Interviewer: The target is an HPt domain-containing protein from Treponema, with this sequence: MYLDKAAAMELVDGDMEIYMSLLETFIEAYEKDEAEIDRLKVLLNASAEAVLSDDVLRENVRKTAHKIKGSSYTVGANILGDSAKNIEKFLVEPSNIKSPANIELLDGFLAKFKENYANTLKEMKAVIA

The starting minibinder is: SEEEEAAGEAADAGLPPFHRKLRRQMRRLARMTRAARDTDPREARRAQRIARVAQNFFSLVSN

Designer: All structures and binding outcomes here are computational predictions, and none has been measured.

Interviewer: What does A36L do to the binder?

Designer: A36, in helix 2, has no lasting contact with the target. Predicted affinity increases greatly, and this variant becomes the parent, the design to beat. Leucine makes no steady contact either, but binder L22 now meets target S21 and L22, while binder K21 loses its salt bridge to target E28. The effect may be indirect, through how the helices settle.

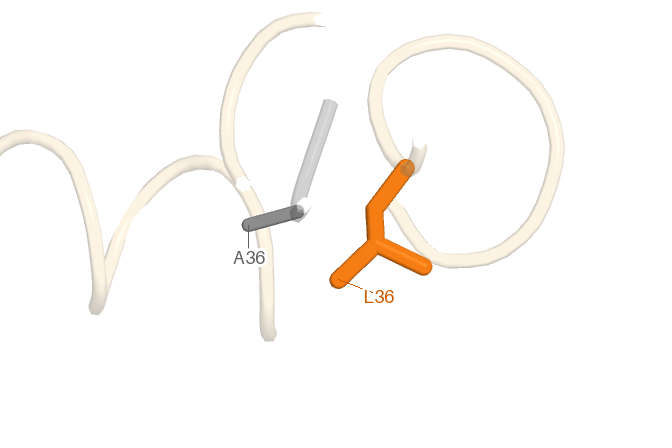
A36L, with the old side chain gray and the new one orange; target residues, blue in close-ups, are too distant to appear. Throughout, dashed lines are the polar contacts of just the one model drawn; the description keeps to bonds found in a majority of the models.

Interviewer: What about F57W?

Designer: F57, in helix 3, nestles among target L22, T25, F26, S71, T74 and V75. Tryptophan is predicted to weaken binding severely, so phenylalanine stays. The binder can no longer be placed reliably, possibly because the larger ring overfills this pocket.

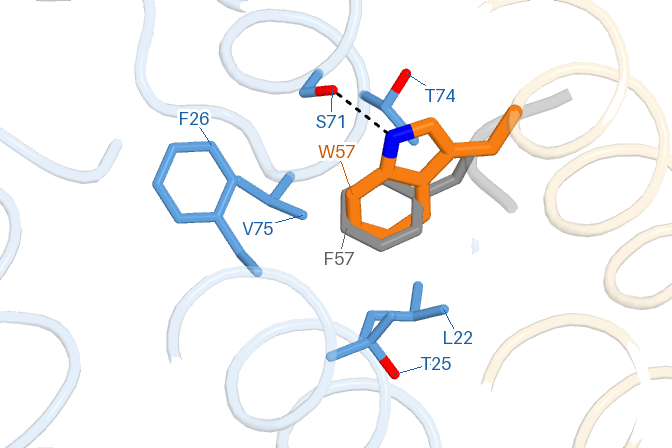
F57W with target L22, T25, F26, S71, T74 and V75.

Interviewer: How does L60D fare?

Designer: L60, further along helix 3, rests against target G70. Predicted affinity is lower with aspartate, and the parent stands. The G70 contact survives, so the cost may come from putting a charge where a nonpolar side chain covers the target's backbone.

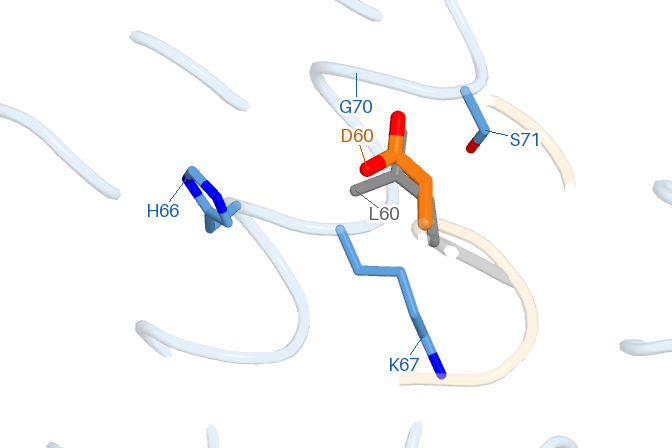
L60D beside target H66, K67, G70 and S71.

Interviewer: And Q25L?

Designer: Q25, in helix 2, lies against target E17 and I18. Predicted affinity decreases sharply, so glutamine is retained. No dependable arrangement of the complex emerges to explain why, though leucine's inability to form side-chain hydrogen bonds may suit this partly polar surface poorly.

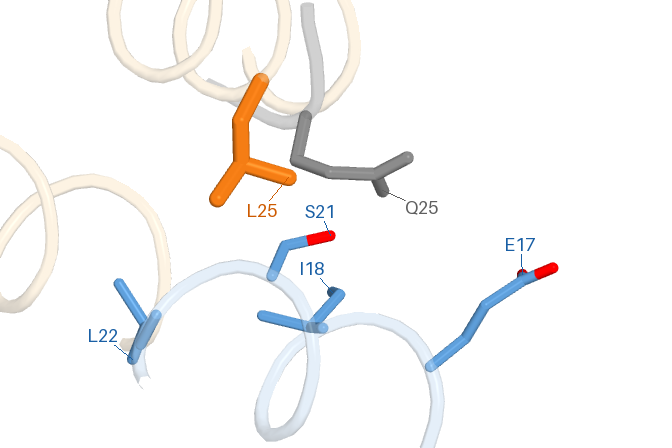
Q25L with target E17, I18, S21 and L22.

Interviewer: What happens with L22Y?

Designer: The binder's L22, in helix 2, contacts target S21, L22 and T25. Tyrosine is predicted to impair binding greatly and is dropped. It only grazes target S21, and binder K21 stops resting on target E24. The bulky, polar-tipped ring probably cannot fit where leucine does.

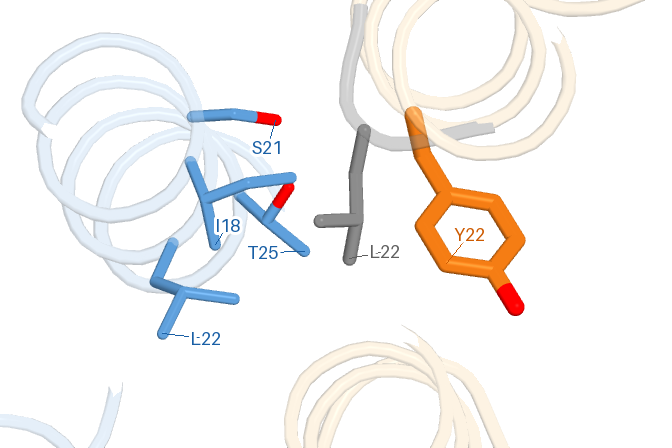
L22Y near target I18, S21, L22 and T25.

Interviewer: What does the round with F18Y show?

Designer: F18, early in helix 2, lies across target T25, E28, A29 and D33. Predicted affinity is higher, making this the new parent. Tyrosine keeps those contacts and adds a hydrogen bond to D33, plausibly the source of the gain. Binder L22 and A54 also come to rest on target I18.

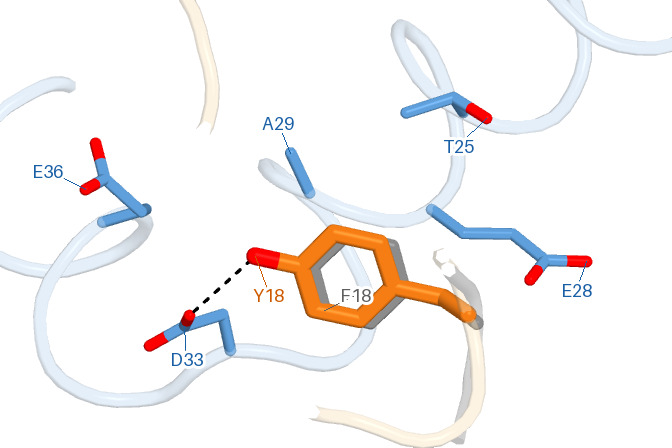
F18Y with target T25, E28, A29, D33 and E36.

Interviewer: How about M26I?

Designer: M26, in helix 2, just brushes target I18. The replacement is predicted to weaken binding, so methionine remains. Isoleucine has no steady target contact, and binder K21 and L22 lose their packing against target E24 and I18, respectively. Branching close to the backbone may disturb the helix.

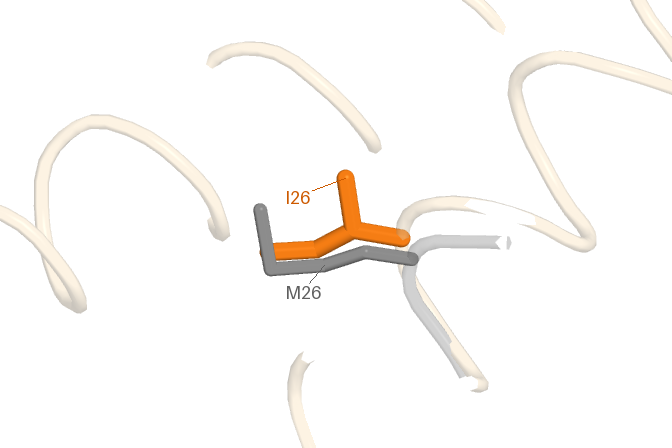
M26I, with no target residue near enough to be drawn.

Interviewer: What comes of V53A?

Designer: V53, in helix 3, lightly touches target L11, V12 and T74. Predicted affinity is far lower, and valine stays. Alanine keeps only a faint contact with L11. Such light contacts hardly explain so large a loss, but valine may fill space that supports the surrounding interface.

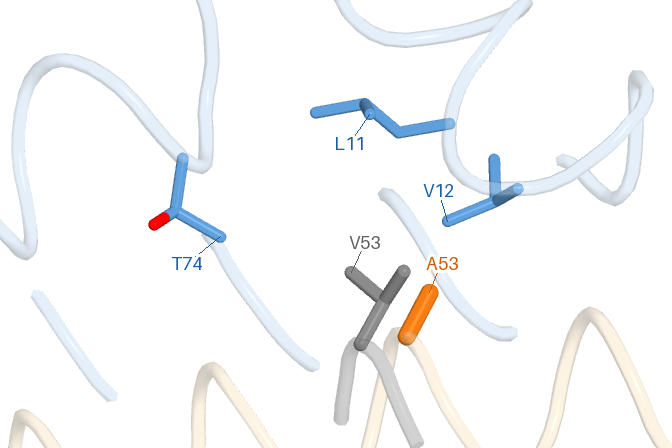
V53A beside target L11, V12 and T74.

Interviewer: And L60S?

Designer: In the parent, L60 still sits on target G70. With serine, predicted affinity decreases steeply, so it is set aside. Serine merely skims target K67, G70 and S71, and binder L22 loses target I18. It seems too small to cover this patch.

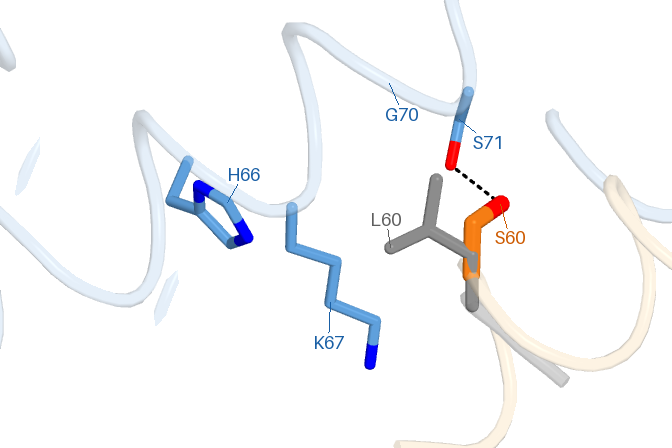
L60S with target H66, K67, G70 and S71.

Interviewer: What about Y18S+A51L?

Designer: Y18 contacts target T25, E28 and A29 and hydrogen-bonds to D33, while A51, in helix 3, has no stable target contact. Together the replacements are predicted to strengthen binding, and both enter the parent.

Serine sits against target E24, T25 and E28, with backbone hydrogen bonds to T25 and E28 and a further hydrogen bond to E28. Binder H19 now meets target T25, E28 and A29, although binder K21 and L22 lose some packing. L51 has no steady target contact. Serine may let the helix approach more closely, or leucine may brace the binder, but neither can be credited alone.

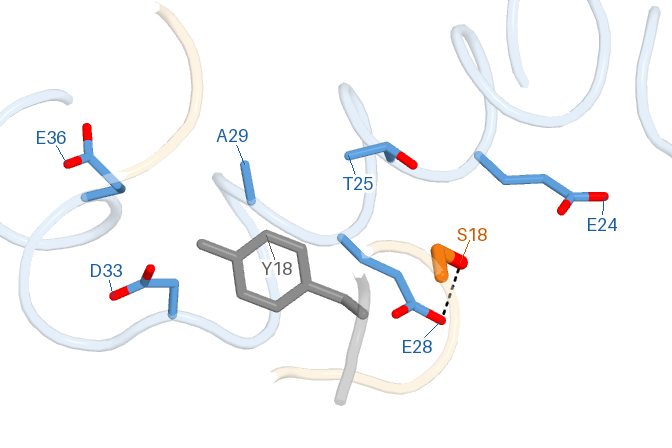
Y18S among target E24, T25, E28, A29 and D33.

Interviewer: How does R46N compare?

Designer: R46, in helix 3, leans on target D13 and hydrogen-bonds to its backbone. Predicted affinity is essentially unchanged, so the parent is kept. Asparagine also touches D13 and hydrogen-bonds to it. Binder R49 loses its salt bridge there, while binder P16 and H19 gain contacts with target E28, perhaps in compensation.

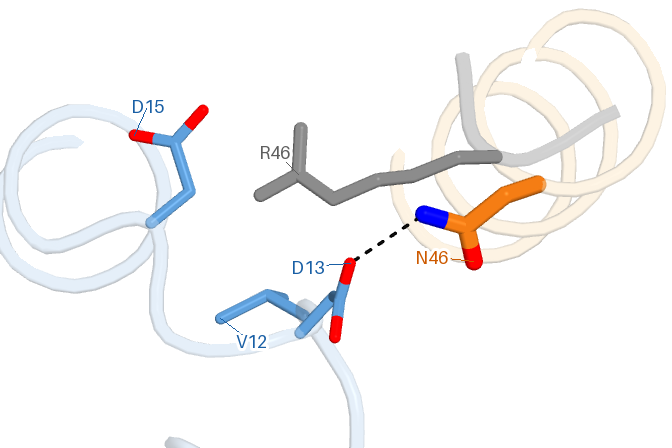
R46N near target V12, D13 and D15.

Interviewer: What does L60A do?

Designer: L60 now spans target K67, G70 and S71. Alanine is predicted to impair binding severely and is not carried forward. It reaches only S71, and new contacts elsewhere do not make up the difference. Length seems to matter here: alanine and serine both cost more than the longer aspartate, though against different parents.

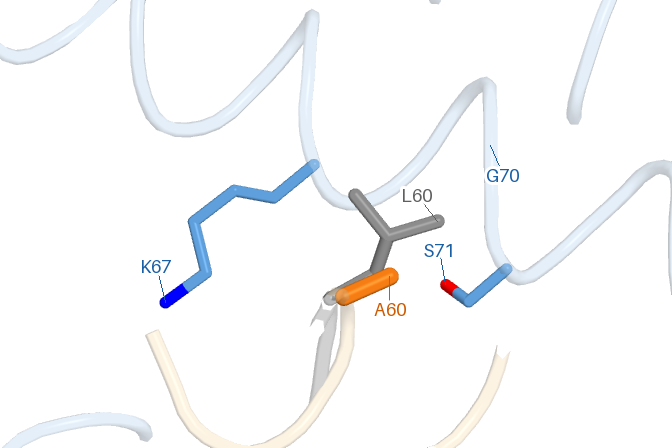
L60A beside target K67, G70 and S71.

Interviewer: And the pair R28L+R46H?

Designer: R28, in helix 2, grazes target D15 and I18, and R46 holds the backbone of target D13. Predicted affinity stays about level, and both arginines remain. L28 has no lasting target contact and H46 only brushes D13, which suggests that neither arginine is essential.

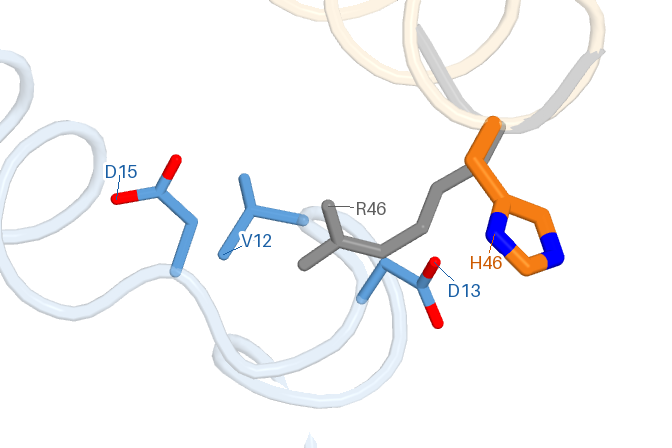
R46H with target V12, D13 and D15.

Interviewer: What happens with R49V?

Designer: R49, in helix 3, forms a salt bridge with target D13. The replacement leaves predicted binding much the same, and the parent stands. Valine gives up the bridge and makes only glancing contact with target L11. Salt bridges exposed to water often contribute little, which may be the case here.

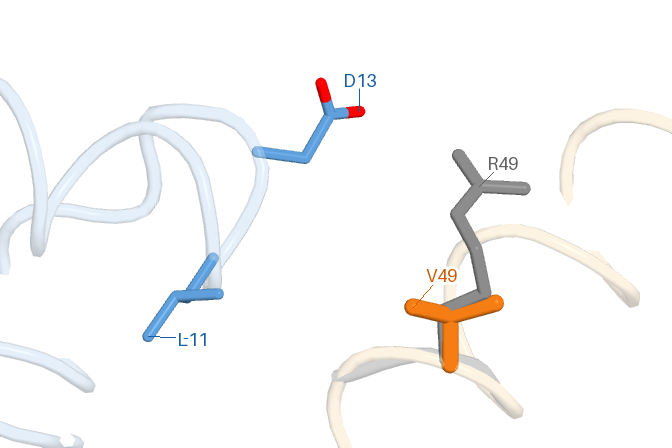
R49V near target L11 and D13.

Interviewer: How about N63E?

Designer: N63, at the binder's tail, hydrogen-bonds to target R39. Predicted affinity hardly moves, so asparagine stays. Glutamate forms a salt bridge with R39 and rests on target A35, but it also approaches the negative target D33. Attraction and repulsion may cancel.

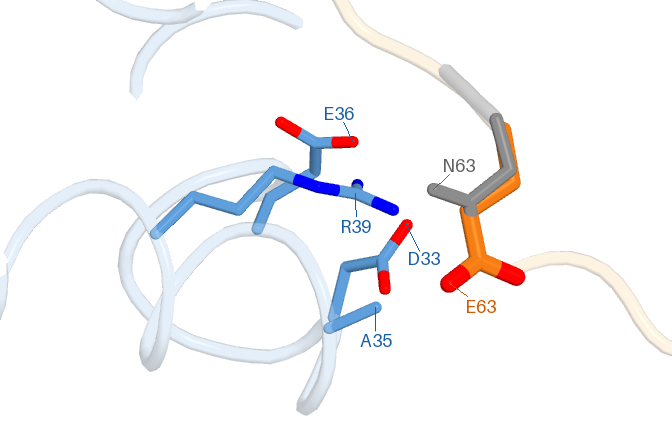
N63E with target D33, A35, E36 and R39.

Interviewer: What does the L29V round give?

Designer: L29, in helix 2, has a faint contact with target I18. Predicted affinity decreases, and leucine is retained. Valine actually sits more firmly on I18, but binder Q25 loses its hydrogen bond to target S21, and binder R46 and R49 lose their polar links to target D13. The shorter side chain may shift the helices, at a cost that a new salt bridge from binder R28 to target D15 does not repay.

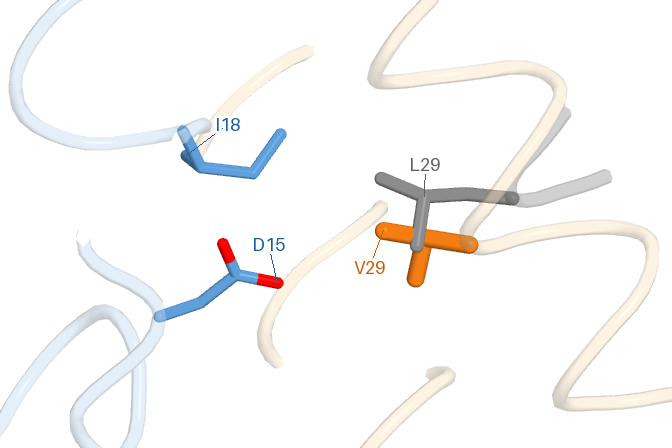
L29V beside target D15 and I18.

Interviewer: And P16Y?

Designer: P16, in the loop before helix 2, skims target E28 and K32. Predicted affinity is about the same, so proline remains. Tyrosine lies against target E28, K32 and D33 and hydrogen-bonds to the backbone of K32. Added contact at this charged edge may only offset the cost of displacing water.

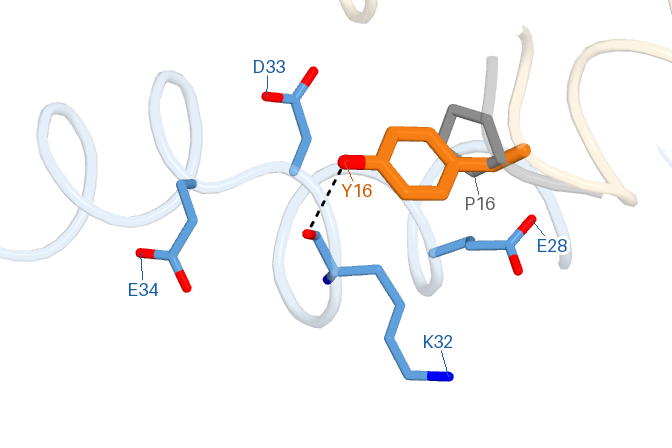
P16Y with target E28, K32, D33 and E34.

Interviewer: What about F57H+N63E?

Designer: F57 occupies the pocket of target L22, T25, F26, S71, T74 and V75, and N63 hydrogen-bonds to target R39. The pair makes no appreciable difference to predicted affinity and is not adopted. Histidine keeps most of the pocket contacts and hydrogen-bonds to T25 and the backbone of L22, while E63 only brushes target E36, R39 and K67. Since N63E alone is also neutral, the pocket seems to accept a compact ring, even a polar one.

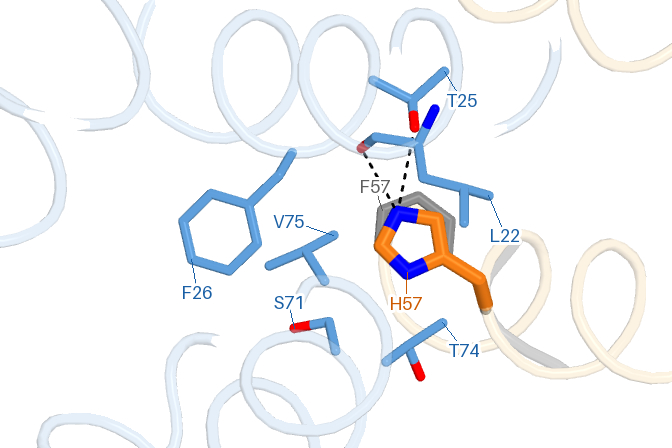
F57H among target L22, T25, F26, S71, T74 and V75.

Interviewer: Which design ranks highest overall?

Designer: The one carrying F18S+A36L+A51L relative to the start, with far higher predicted affinity and a confidently modelled interface: SEEEEAAGEAADAGLPPSHRKLRRQMRRLARMTRALRDTDPREARRAQRILRVAQNFFSLVSN

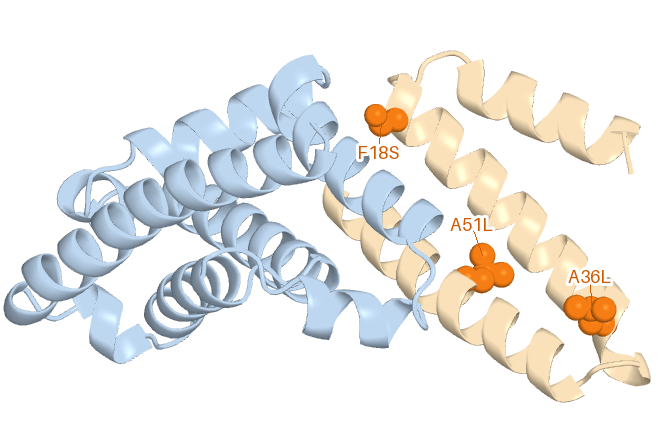
The whole final complex, with the target pale blue, the binder pale orange and side chains that differ from the start as orange spheres.

Interviewer: What does this target want from a binder?

Designer: The predictions favor closely fitted side chains on two helices. On helix 3, that means a compact ring at 57 for the pocket around target F26, leucine at 60 over target G70 and S71, and valine rather than alanine at 53. On helix 2, they favor leucine at 22 against target L22 and T25, and glutamine at 25 beside target I18 and S21. Position 18 does well with a hydroxyl that can reach an acidic target residue, either tyrosine or, better, serine together with leucine at 51.

Binder residues with little or no target contact also count, with leucine preferred at 36 and 29 and methionine at 26. The arginines at 28, 46 and 49 look replaceable, and extra contacts from 16 or 63 bring no predicted gain. The changes to avoid are oversized rings at 22 and 57, small side chains at 53 and 60, aspartate at 60, leucine at 25, and branching next to the backbone at 26 and 29.